# Fitting a minibinder to a bacterial DUF3052 domain-containing protein

The surface this binder covers is a patchwork of loops and helices, where hydrophobic side chains lie beside exposed backbone groups and a few charges. It belongs to a bacterial DUF3052 domain-containing protein, and the 93-residue minibinder meets it with its third and fourth helices.

Target sequence: MNPDLIFKKLRLFPHQQKLIVNAPAAFSALLANMPHDTQITPEIMGSYDFIAVFGSNKQELEQHLRFVAGAGTYDGLFWVCYPKGTGKIKSDLKREVIRTLVDQIALQCVTQIAIDETWSALRARPAAAVGK

Starting binder: SEKKNNKIFLKLLKRLGKEHKVDPKELKKYLKIFEELKKDKHFNRFIKFFLKFAKKFGFSFSGGNSSSLSKAIFNIMVYKLEFFAEYLKQKQQ

The two are predicted to dock like this:
């Protein structure tokens, strides 16, 4: 993995308050020298600038989305990361499924990027912020 | 103030629970959780942030929201009640 390219695509910066949930080992390794939480710190609930949530299937992703809902700043970076259809992980996740999950927490899908050969990421934003 | 924010959150929790026809036993559970959490400083900080957050989402505290926005706001409220309840339970062990 080229970490500089991945960080640029995700708009991931050192200064951000970051929450990274259920990340695969390869992604976690990229963050070895970058401070972040892997579980919510209650005293800063609502203040995360960058959130990435990984899930291999709908049930797992829904569970993690439930726990991170409301953890981030308004229109902060919120990435929903899921297996590519062309990758080795068989999954019931696709854009339409993820759209229904983030609707439940007042967000809508906007931008998709490839993280690597295995994972895609969808950015989720409040409807009022889209197009701005 | 904390007292004002708690009052707003509580009224919203009751109103949205009824609007979305939440099982009365479940709503009573959420109200009990709120009563246990209302003195917790981290939960109170979250409420202050959450009320500002909901307004930025276009949520109207007086009503008239779409069903989907109203439900999403309610979902966030109950998910965070459950989070803070579990956090305090684990901290006491």
């Amino acid at each position: 993995m080229n970490p500089d390219l991945i960080f640029k695509k995700l708009r991931l910066f050192p200064h951000q308050q970051k929450l990274i949930v259920n990340a695969p080992a390869a992604f976690s390794a990229l963050l070895a020298n970058m401070p972040h939480d892997t579980q919510i710190t209650p005293e800063i609930m609502g203040s995360y600038d960058f959130i990435a949530v990984f899930g291999s299937n709908k049930q797992e992703l829904e569970q993690h989305l439930r726990f991170v809902a409301g953890a981030g700043t308004y229109d902060g970076l919120f990435w929903v990361c899921y297996p590519k259809g062309t990758g080795k992980i068989k999954s019931d996740l696709k854009r339409e499924v993820i759209r229904t999950l983030v609707d439940q927490i007042a967000l809508q899908c906007v931008t998709q990027i490839a993280i690597d050969e295995t994972w895609s990421a969808l950015r989720a934003r409040p409807a009022a912020a889209v197009g701005k | 103030s904390e007292k004002k924010n708690n009052k707003i959150f509580l009224k919203l929790l009751k109103r949205l629970g009824k609007e979305h026809k939440v099982d009365p036993k479940e709503l009573k559970k959420y109200l009990k959780i709120f009563e246990e959490l209302k003195k917790d400083k981290h939960f109170n900080r979250f409420i202050k942030f959450f009320l500002k957050f909901a307004k930025k989402f276009g949520f109207s505290f007086s009503g008239g929201n779409s069903s989907s926005l109203s439900k999403a706001i309610f979902n966030i409220m109950v998910y965070k009640l459950e989070f803070f309840a579990e956090y305090l339970k684990q901290k006491q062990q």

All structures and binding effects here, however believable, are computed and have not been measured. Each candidate adds mutations to the current lead, the best binder so far, beginning with the starting design.

## Candidate 1

Binder Arg45 hydrogen-bonds to target Ser47 and the backbone of Glu43 and Met45, while binder Asn75 bonds to the backbone of target Gln104. What follows from mutating arginine 45 to phenylalanine and asparagine 75 to serine?

Result: The pair is predicted to impair binding greatly, and no reliable bound arrangement emerges. Phenylalanine cannot replace arginine's hydrogen bonds and serine may be too short, but their effects cannot be separated.

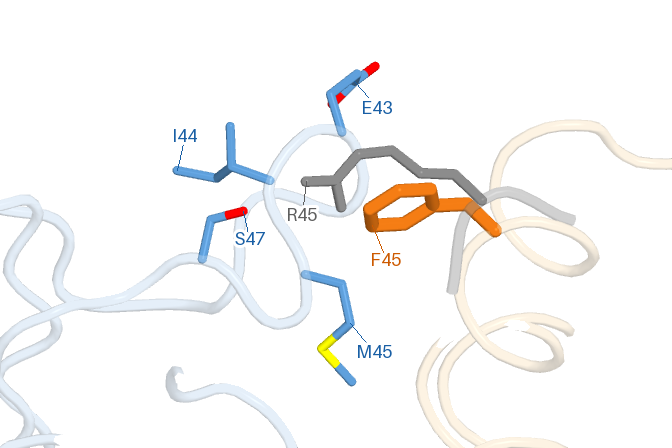
Arginine 45 to phenylalanine, with the old side chain gray, the new one orange, and target Glu43, Ile44, Met45 and Ser47 blue. Here and below, any dashes link polar atoms that lie close in one sampled model; the text goes by what most predictions agree on, which may be fewer bonds.

## Candidate 2

Binder Lys80 lies against target Met45 and Ala69 and hydrogen-bonds to the backbone of Arg66, Phe67 and Ala69. What if lysine 80 to valine accompanies arginine 45 to tyrosine, beside the target's Glu43 loop?

Result: This is computed to be highly unfavorable, leaving the binder's placement uncertain. Valine lacks lysine's reach and its amino group, so lost backbone bonds are a plausible contributor.

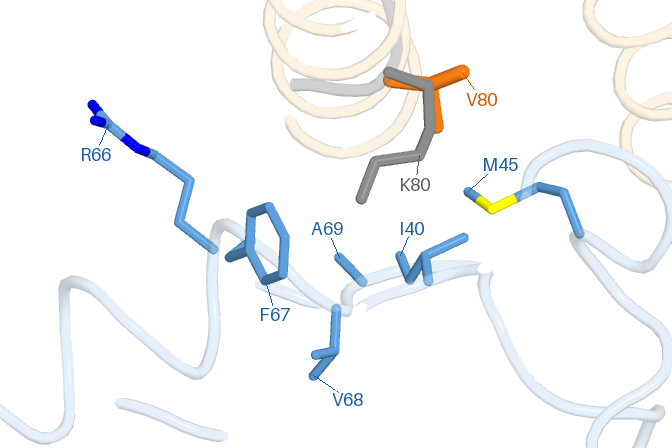
Lysine 80 to valine, near target Met45, Arg66, Phe67 and Ala69.

## Candidate 3

Binder Phe53 rests on target Tyr74. How does phenylalanine 53 to valine fare alongside lysine 80 to phenylalanine, at the site facing the target backbone around Phe67?

Result: Predicted binding is severely impaired, with no dependable model of the complex. A ring cannot donate lysine's hydrogen bonds, and valine may cover target Tyr74 poorly.

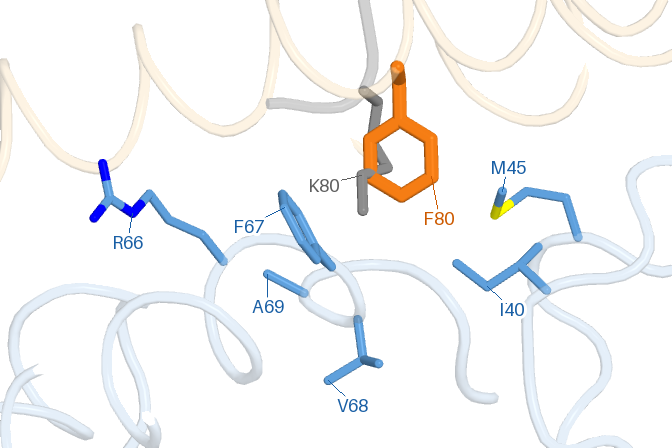
Lysine 80 to phenylalanine, with target Met45 and Arg66 through Ala69.

## Candidate 4

Binder Phe84 touches target Pro42 and Met45. What is the effect of phenylalanine 84 to valine, together with asparagine 75 to serine at the bond to target Gln104?

Result: The combination is computed to be very unfavorable, and the binder finds no clear position. Shortening both side chains may loosen the fourth helix at separate points.

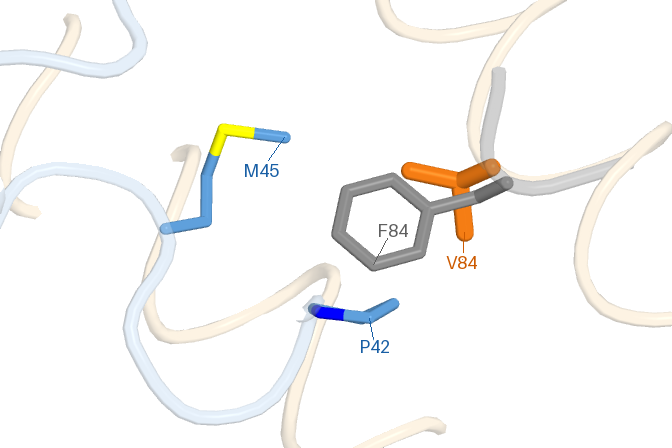
Phenylalanine 84 to valine, beside target Pro42 and Met45.

## Candidate 5

Binder Lys56 lies along target Tyr74 and shares a backbone hydrogen bond with it. What happens with lysine 56 to isoleucine plus asparagine 75 to methionine, opposite target Gln104?

Result: These mutations are predicted to impair binding sharply, and the new contacts are too uncertain to read. Methionine lacks asparagine's hydrogen-bonding amide, and branched isoleucine may suit the helix less well.

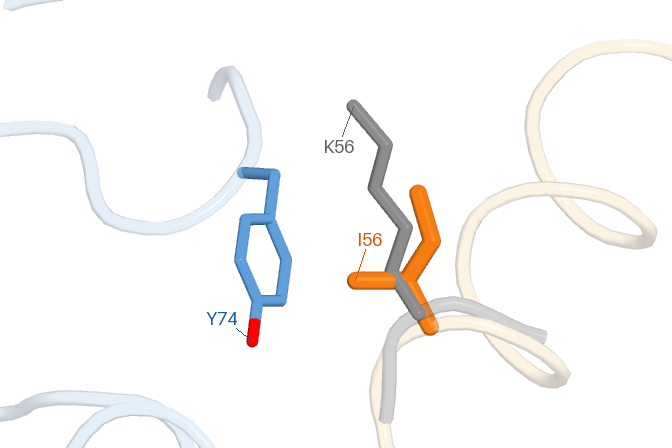
Lysine 56 to isoleucine, beside target Tyr74.

## Candidate 6

Given binder Arg45's hydrogen bonds to target Glu43, Met45 and Ser47, what does arginine 45 to methionine do alone?

Result: Predicted binding is essentially unchanged, and the starting design remains the current lead. The methionine only grazes target Glu43, so arginine's bonds appear dispensable. The losses in candidates 1 and 2 may therefore stem from the accompanying mutations, or from placing a ring here.

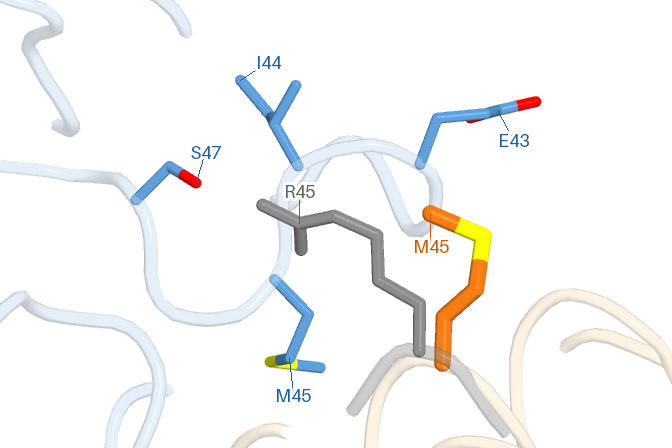
Arginine 45 to methionine, near target Glu43, Ile44, Met45 and Ser47.

## Candidate 7

Binder Lys56 contacts target Tyr74, whereas binder Glu82 has no lasting partner on the target. How do lysine 56 to phenylalanine and glutamate 82 to tyrosine perform?

Result: They are computed to be unfavorable. Binder Phe56 keeps the Tyr74 contacts, and Tyr82 stays unengaged. Elsewhere, binder Tyr79 gains a hydrogen bond to target Arg66 and binder Phe83 reaches target Phe67, but binder Lys80 loses its bond to the Arg66 backbone. That loss may outweigh the gains.

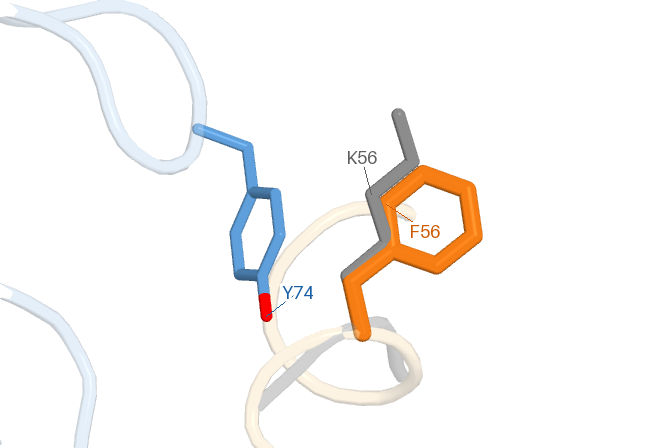
Lysine 56 to phenylalanine, next to target Tyr74.

## Candidate 8

Neither Glu82 nor Lys91, both on the binder's fourth helix, steadily touches the target. What comes of glutamate 82 to aspartate and lysine 91 to glutamine?

Result: The pair is predicted to improve binding, and both mutations enter the current lead. Neither new residue engages the target, so contacts do not explain the gain. Removing a positive charge might have an indirect effect.

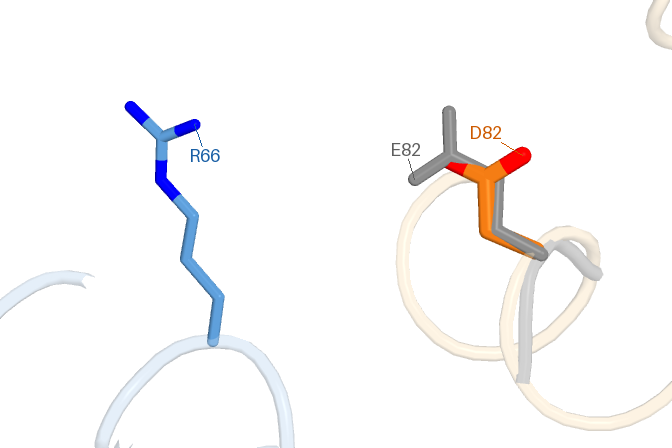
Glutamate 82 to aspartate, shown with target Arg66.

## Candidate 9

Binder Tyr79 leans on target Arg66 and Ile105, and binder Phe83 nestles among target Ile40, Pro42 and Met45. What about tyrosine 79 to glutamine with phenylalanine 83 to tyrosine?

Result: This is computed to be strongly unfavorable, yielding no trustworthy complex. A hydroxyl at position 83 may be costly to bury among hydrophobic groups, while glutamine gives up a broad ring surface.

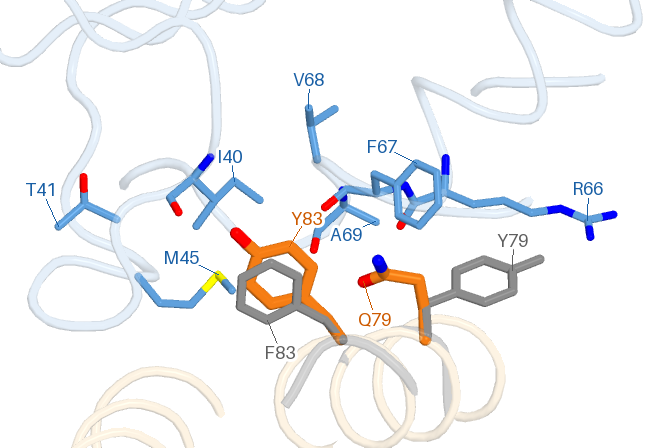
Phenylalanine 83 to tyrosine and tyrosine 79 to glutamine, overlaid on the earlier pose near target Ile40, Met45, Arg66 and Phe67.

## Candidate 10

Binder Phe57 sits among target Tyr74, Ala106, Leu107 and Pro126. How does phenylalanine 57 to methionine fare with tyrosine 79 to phenylalanine, against target Arg66 and Ile105?

Result: The mutations are computed to be favorable and are carried forward. Binder Met57 keeps the old neighbors except target Leu107, and binder Phe79 still meets Arg66 and Ile105. Flexible methionine may settle into its hydrophobic site more comfortably than a rigid ring, though this pair alone cannot assign credit.

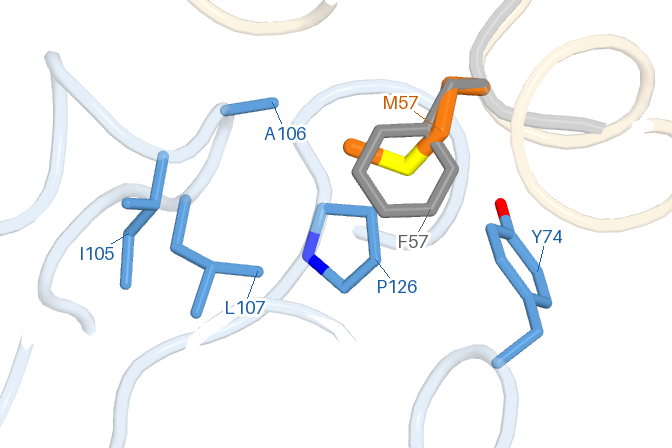
Phenylalanine 57 to methionine, among target Tyr74, Ala106, Leu107 and Pro126.

## Candidate 11

Binder Phe79 now contacts target Arg66 and Ile105, and binder Tyr87 covers target Pro42. What do phenylalanine 79 to aspartate and tyrosine 87 to tryptophan bring?

Result: Computed binding stays about level, so the current lead is kept. Binder Trp87 still covers Pro42, while Asp79 gives up target Ile105 and forms a salt bridge with Arg66. Binder Asn75 switches from target Gln104 to Arg66, and binder Ile76 leaves target Ile105 and touches Gly70. New polar contacts may offset lost hydrophobic ones.

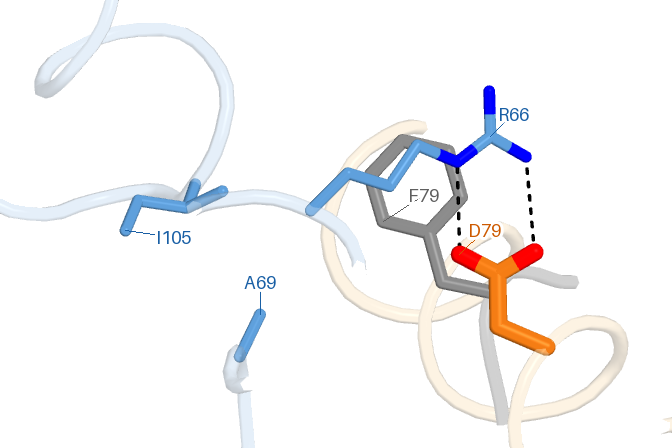
Phenylalanine 79 to aspartate, near target Arg66, Ala69 and Ile105.

## Candidate 12

Binder Phe79 spans target Arg66 and Ile105, and binder Phe83 meets target Ile40, Pro42 and Met45. What happens on mutating phenylalanine 79 to leucine and phenylalanine 83 to leucine?

Result: The change is predicted to impair binding severely. The binder shifts, leaving Leu79 against only target Arg66 and Leu83 against target Phe67, while binder His42 loses target Pro42 and Glu43. Hydrophobic character alone seems insufficient, and ring shape probably matters at one or both sites.

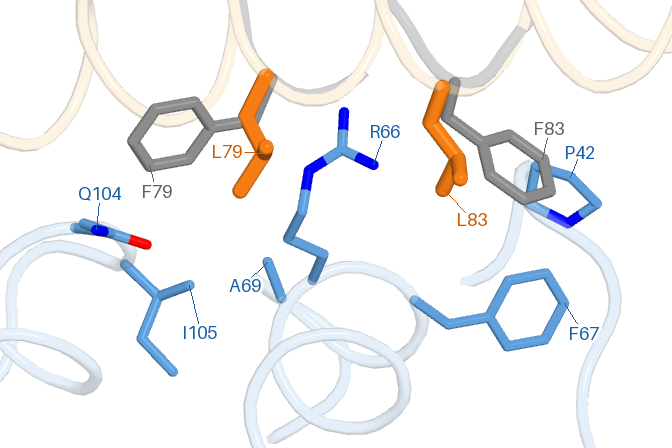
Phenylalanines 79 and 83 to leucine, with the old binder overlaid on the new pose near target Pro42, Arg66, Phe67 and Ile105.

## Candidate 13

Binder Ile76 fits against target Ala69 and Ile105, and binder Phe84 against target Met45. How does the interface respond to isoleucine 76 to phenylalanine and phenylalanine 84 to alanine?

Result: The exchange is computed to be highly unfavorable, and the binder cannot be placed reliably. A ring might crowd position 76, while alanine could leave a gap over target Met45.

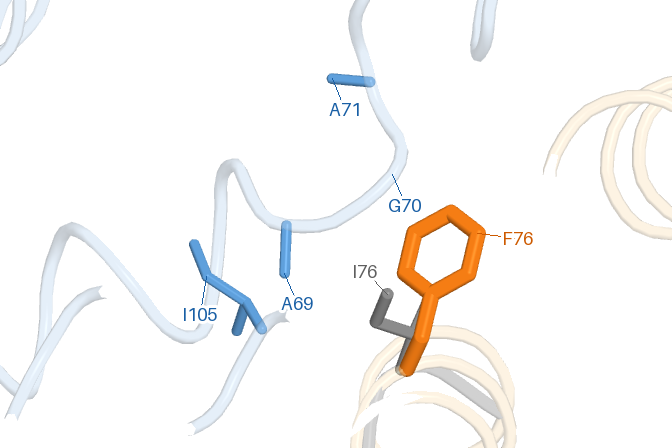
Isoleucine 76 to phenylalanine, overlaid on the earlier pose near target Ala69, Gly70 and Ile105.

## Candidate 14

With binder Phe79 resting on target Arg66 and Ile105, what does phenylalanine 79 to tyrosine do by itself?

Result: Restoring tyrosine is predicted to improve binding, and this becomes the current lead. Binder Tyr79 loses Ile105 but both touches and hydrogen-bonds to target Arg66, and binder Phe83 adds target Phe67. The hydroxyl's bond is a likely reason. This design differs from candidate 8 only by binder Met57, which points to methionine as the source of candidate 10's gain.

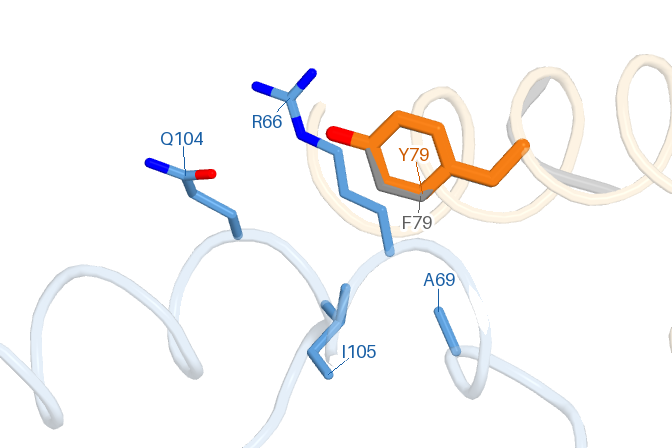
Phenylalanine 79 to tyrosine, near target Arg66, Gln104 and Ile105.

## Candidate 15

Binder Ile76 contacts target Ala69 and Ile105, and a helical turn away, binder Lys80 bonds to the target backbone. What follows from isoleucine 76 to tryptophan and lysine 80 to tyrosine?

Result: A large impairment of binding is predicted, with no convincing bound structure. The rings may be too bulky here, and tyrosine is unlikely to reproduce lysine's hydrogen bonds.

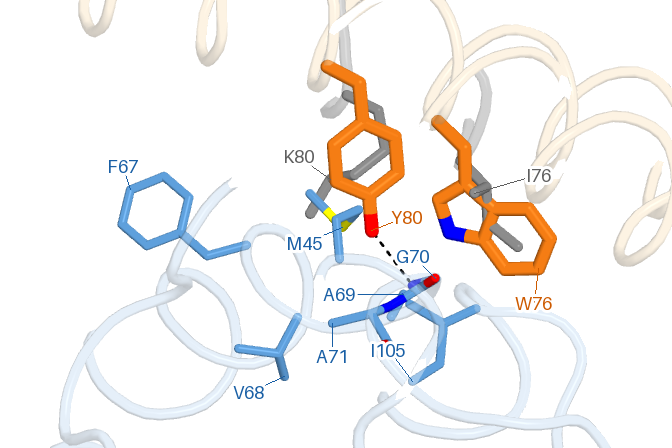
Lysine 80 to tyrosine and isoleucine 76 to tryptophan, near target Met45, Phe67, Ala69 and Ile105.

## Candidate 16

Binder Phe83 touches target Ile40, Pro42, Met45 and Phe67, and binder Phe84 shares Met45. What is the effect of phenylalanine 83 to valine and phenylalanine 84 to valine?

Result: Together they are computed to be very unfavorable. The binder moves, bringing Val83 against target Pro42, Arg66 and Phe67, and Val84 against target Pro42 and Glu43. Neither reaches target Met45, suggesting that the valines are too small to cover this patch.

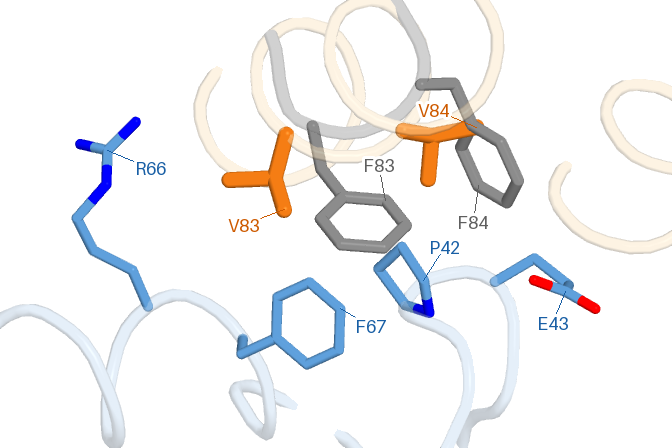
Phenylalanines 83 and 84 to valine, with the old binder overlaid on the new pose near target Pro42, Glu43, Arg66 and Phe67.

## Candidate 17

Binder Ala72 sits close to target Ile105 and Ala106. How does alanine 72 to methionine fare with phenylalanine 83 to leucine, on the patch around target Met45?

Result: The pair is predicted to impair binding greatly. In a shifted complex, binder Met72 retains only target Ala106, and binder Leu83 only target Phe67. The resemblance to candidate 12 suggests that leucine fills this site poorly, though added bulk at position 72 may contribute.

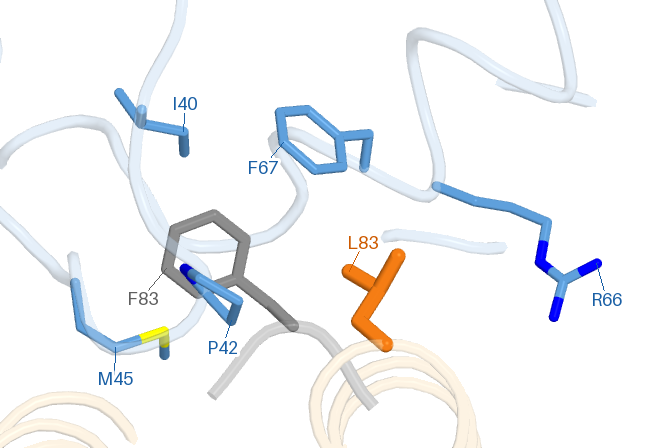
Phenylalanine 83 to leucine, among target Ile40, Pro42, Met45 and Phe67.

## What this target wants from a binder

Candidate 14 is the best design overall, with a confidently modelled interface and far better predicted binding than the start. It carries phenylalanine 57 to methionine, glutamate 82 to aspartate and lysine 91 to glutamine.

Final binder: SEKKNNKIFLKLLKRLGKEHKVDPKELKKYLKIFEELKKDKHFNRFIKFFLKFAKKMGFSFSGGNSSSLSKAIFNIMVYKLDFFAEYLKQQQQ

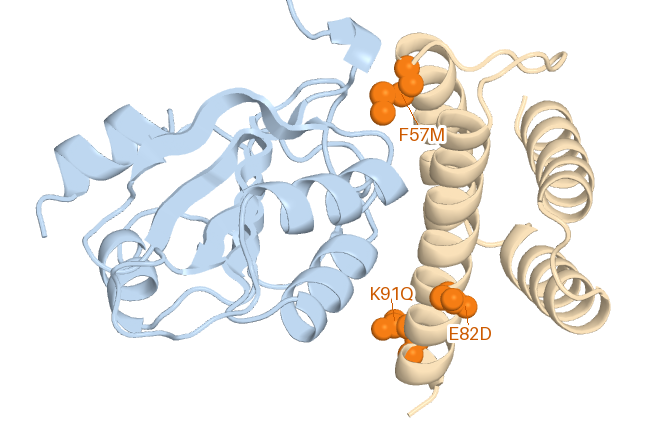
The final complex, with the target pale blue, the binder pale orange and side chains that differ from the start as orange spheres.

The predictions favor a fourth helix that combines hydrophobic coverage with well-placed hydrogen bonds. Binder Phe83 and Phe84 cover the patch around target Met45, and binder Lys80 offers its amino group to the target backbone at Arg66, Phe67 and Ala69. Modestly sized Ala72 and Ile76 fit against target Ile105, while Asn75 reaches target Gln104. These binder positions change only in paired mutations, so their individual importance is inferred.

Better isolated are the preferences for tyrosine over phenylalanine at binder position 79, facing target Arg66, and for methionine over phenylalanine at position 57, beside target Tyr74. Binder position 45 tolerates methionine despite losing its hydrogen bonds, and Asp82 with Gln91 is favored without steady target contact.

The predictions argue against combinations that shrink binder Phe83 or Phe84, add a hydroxyl at position 83, replace Lys80 or Asn75, or put bulky side chains at positions 72 and 76.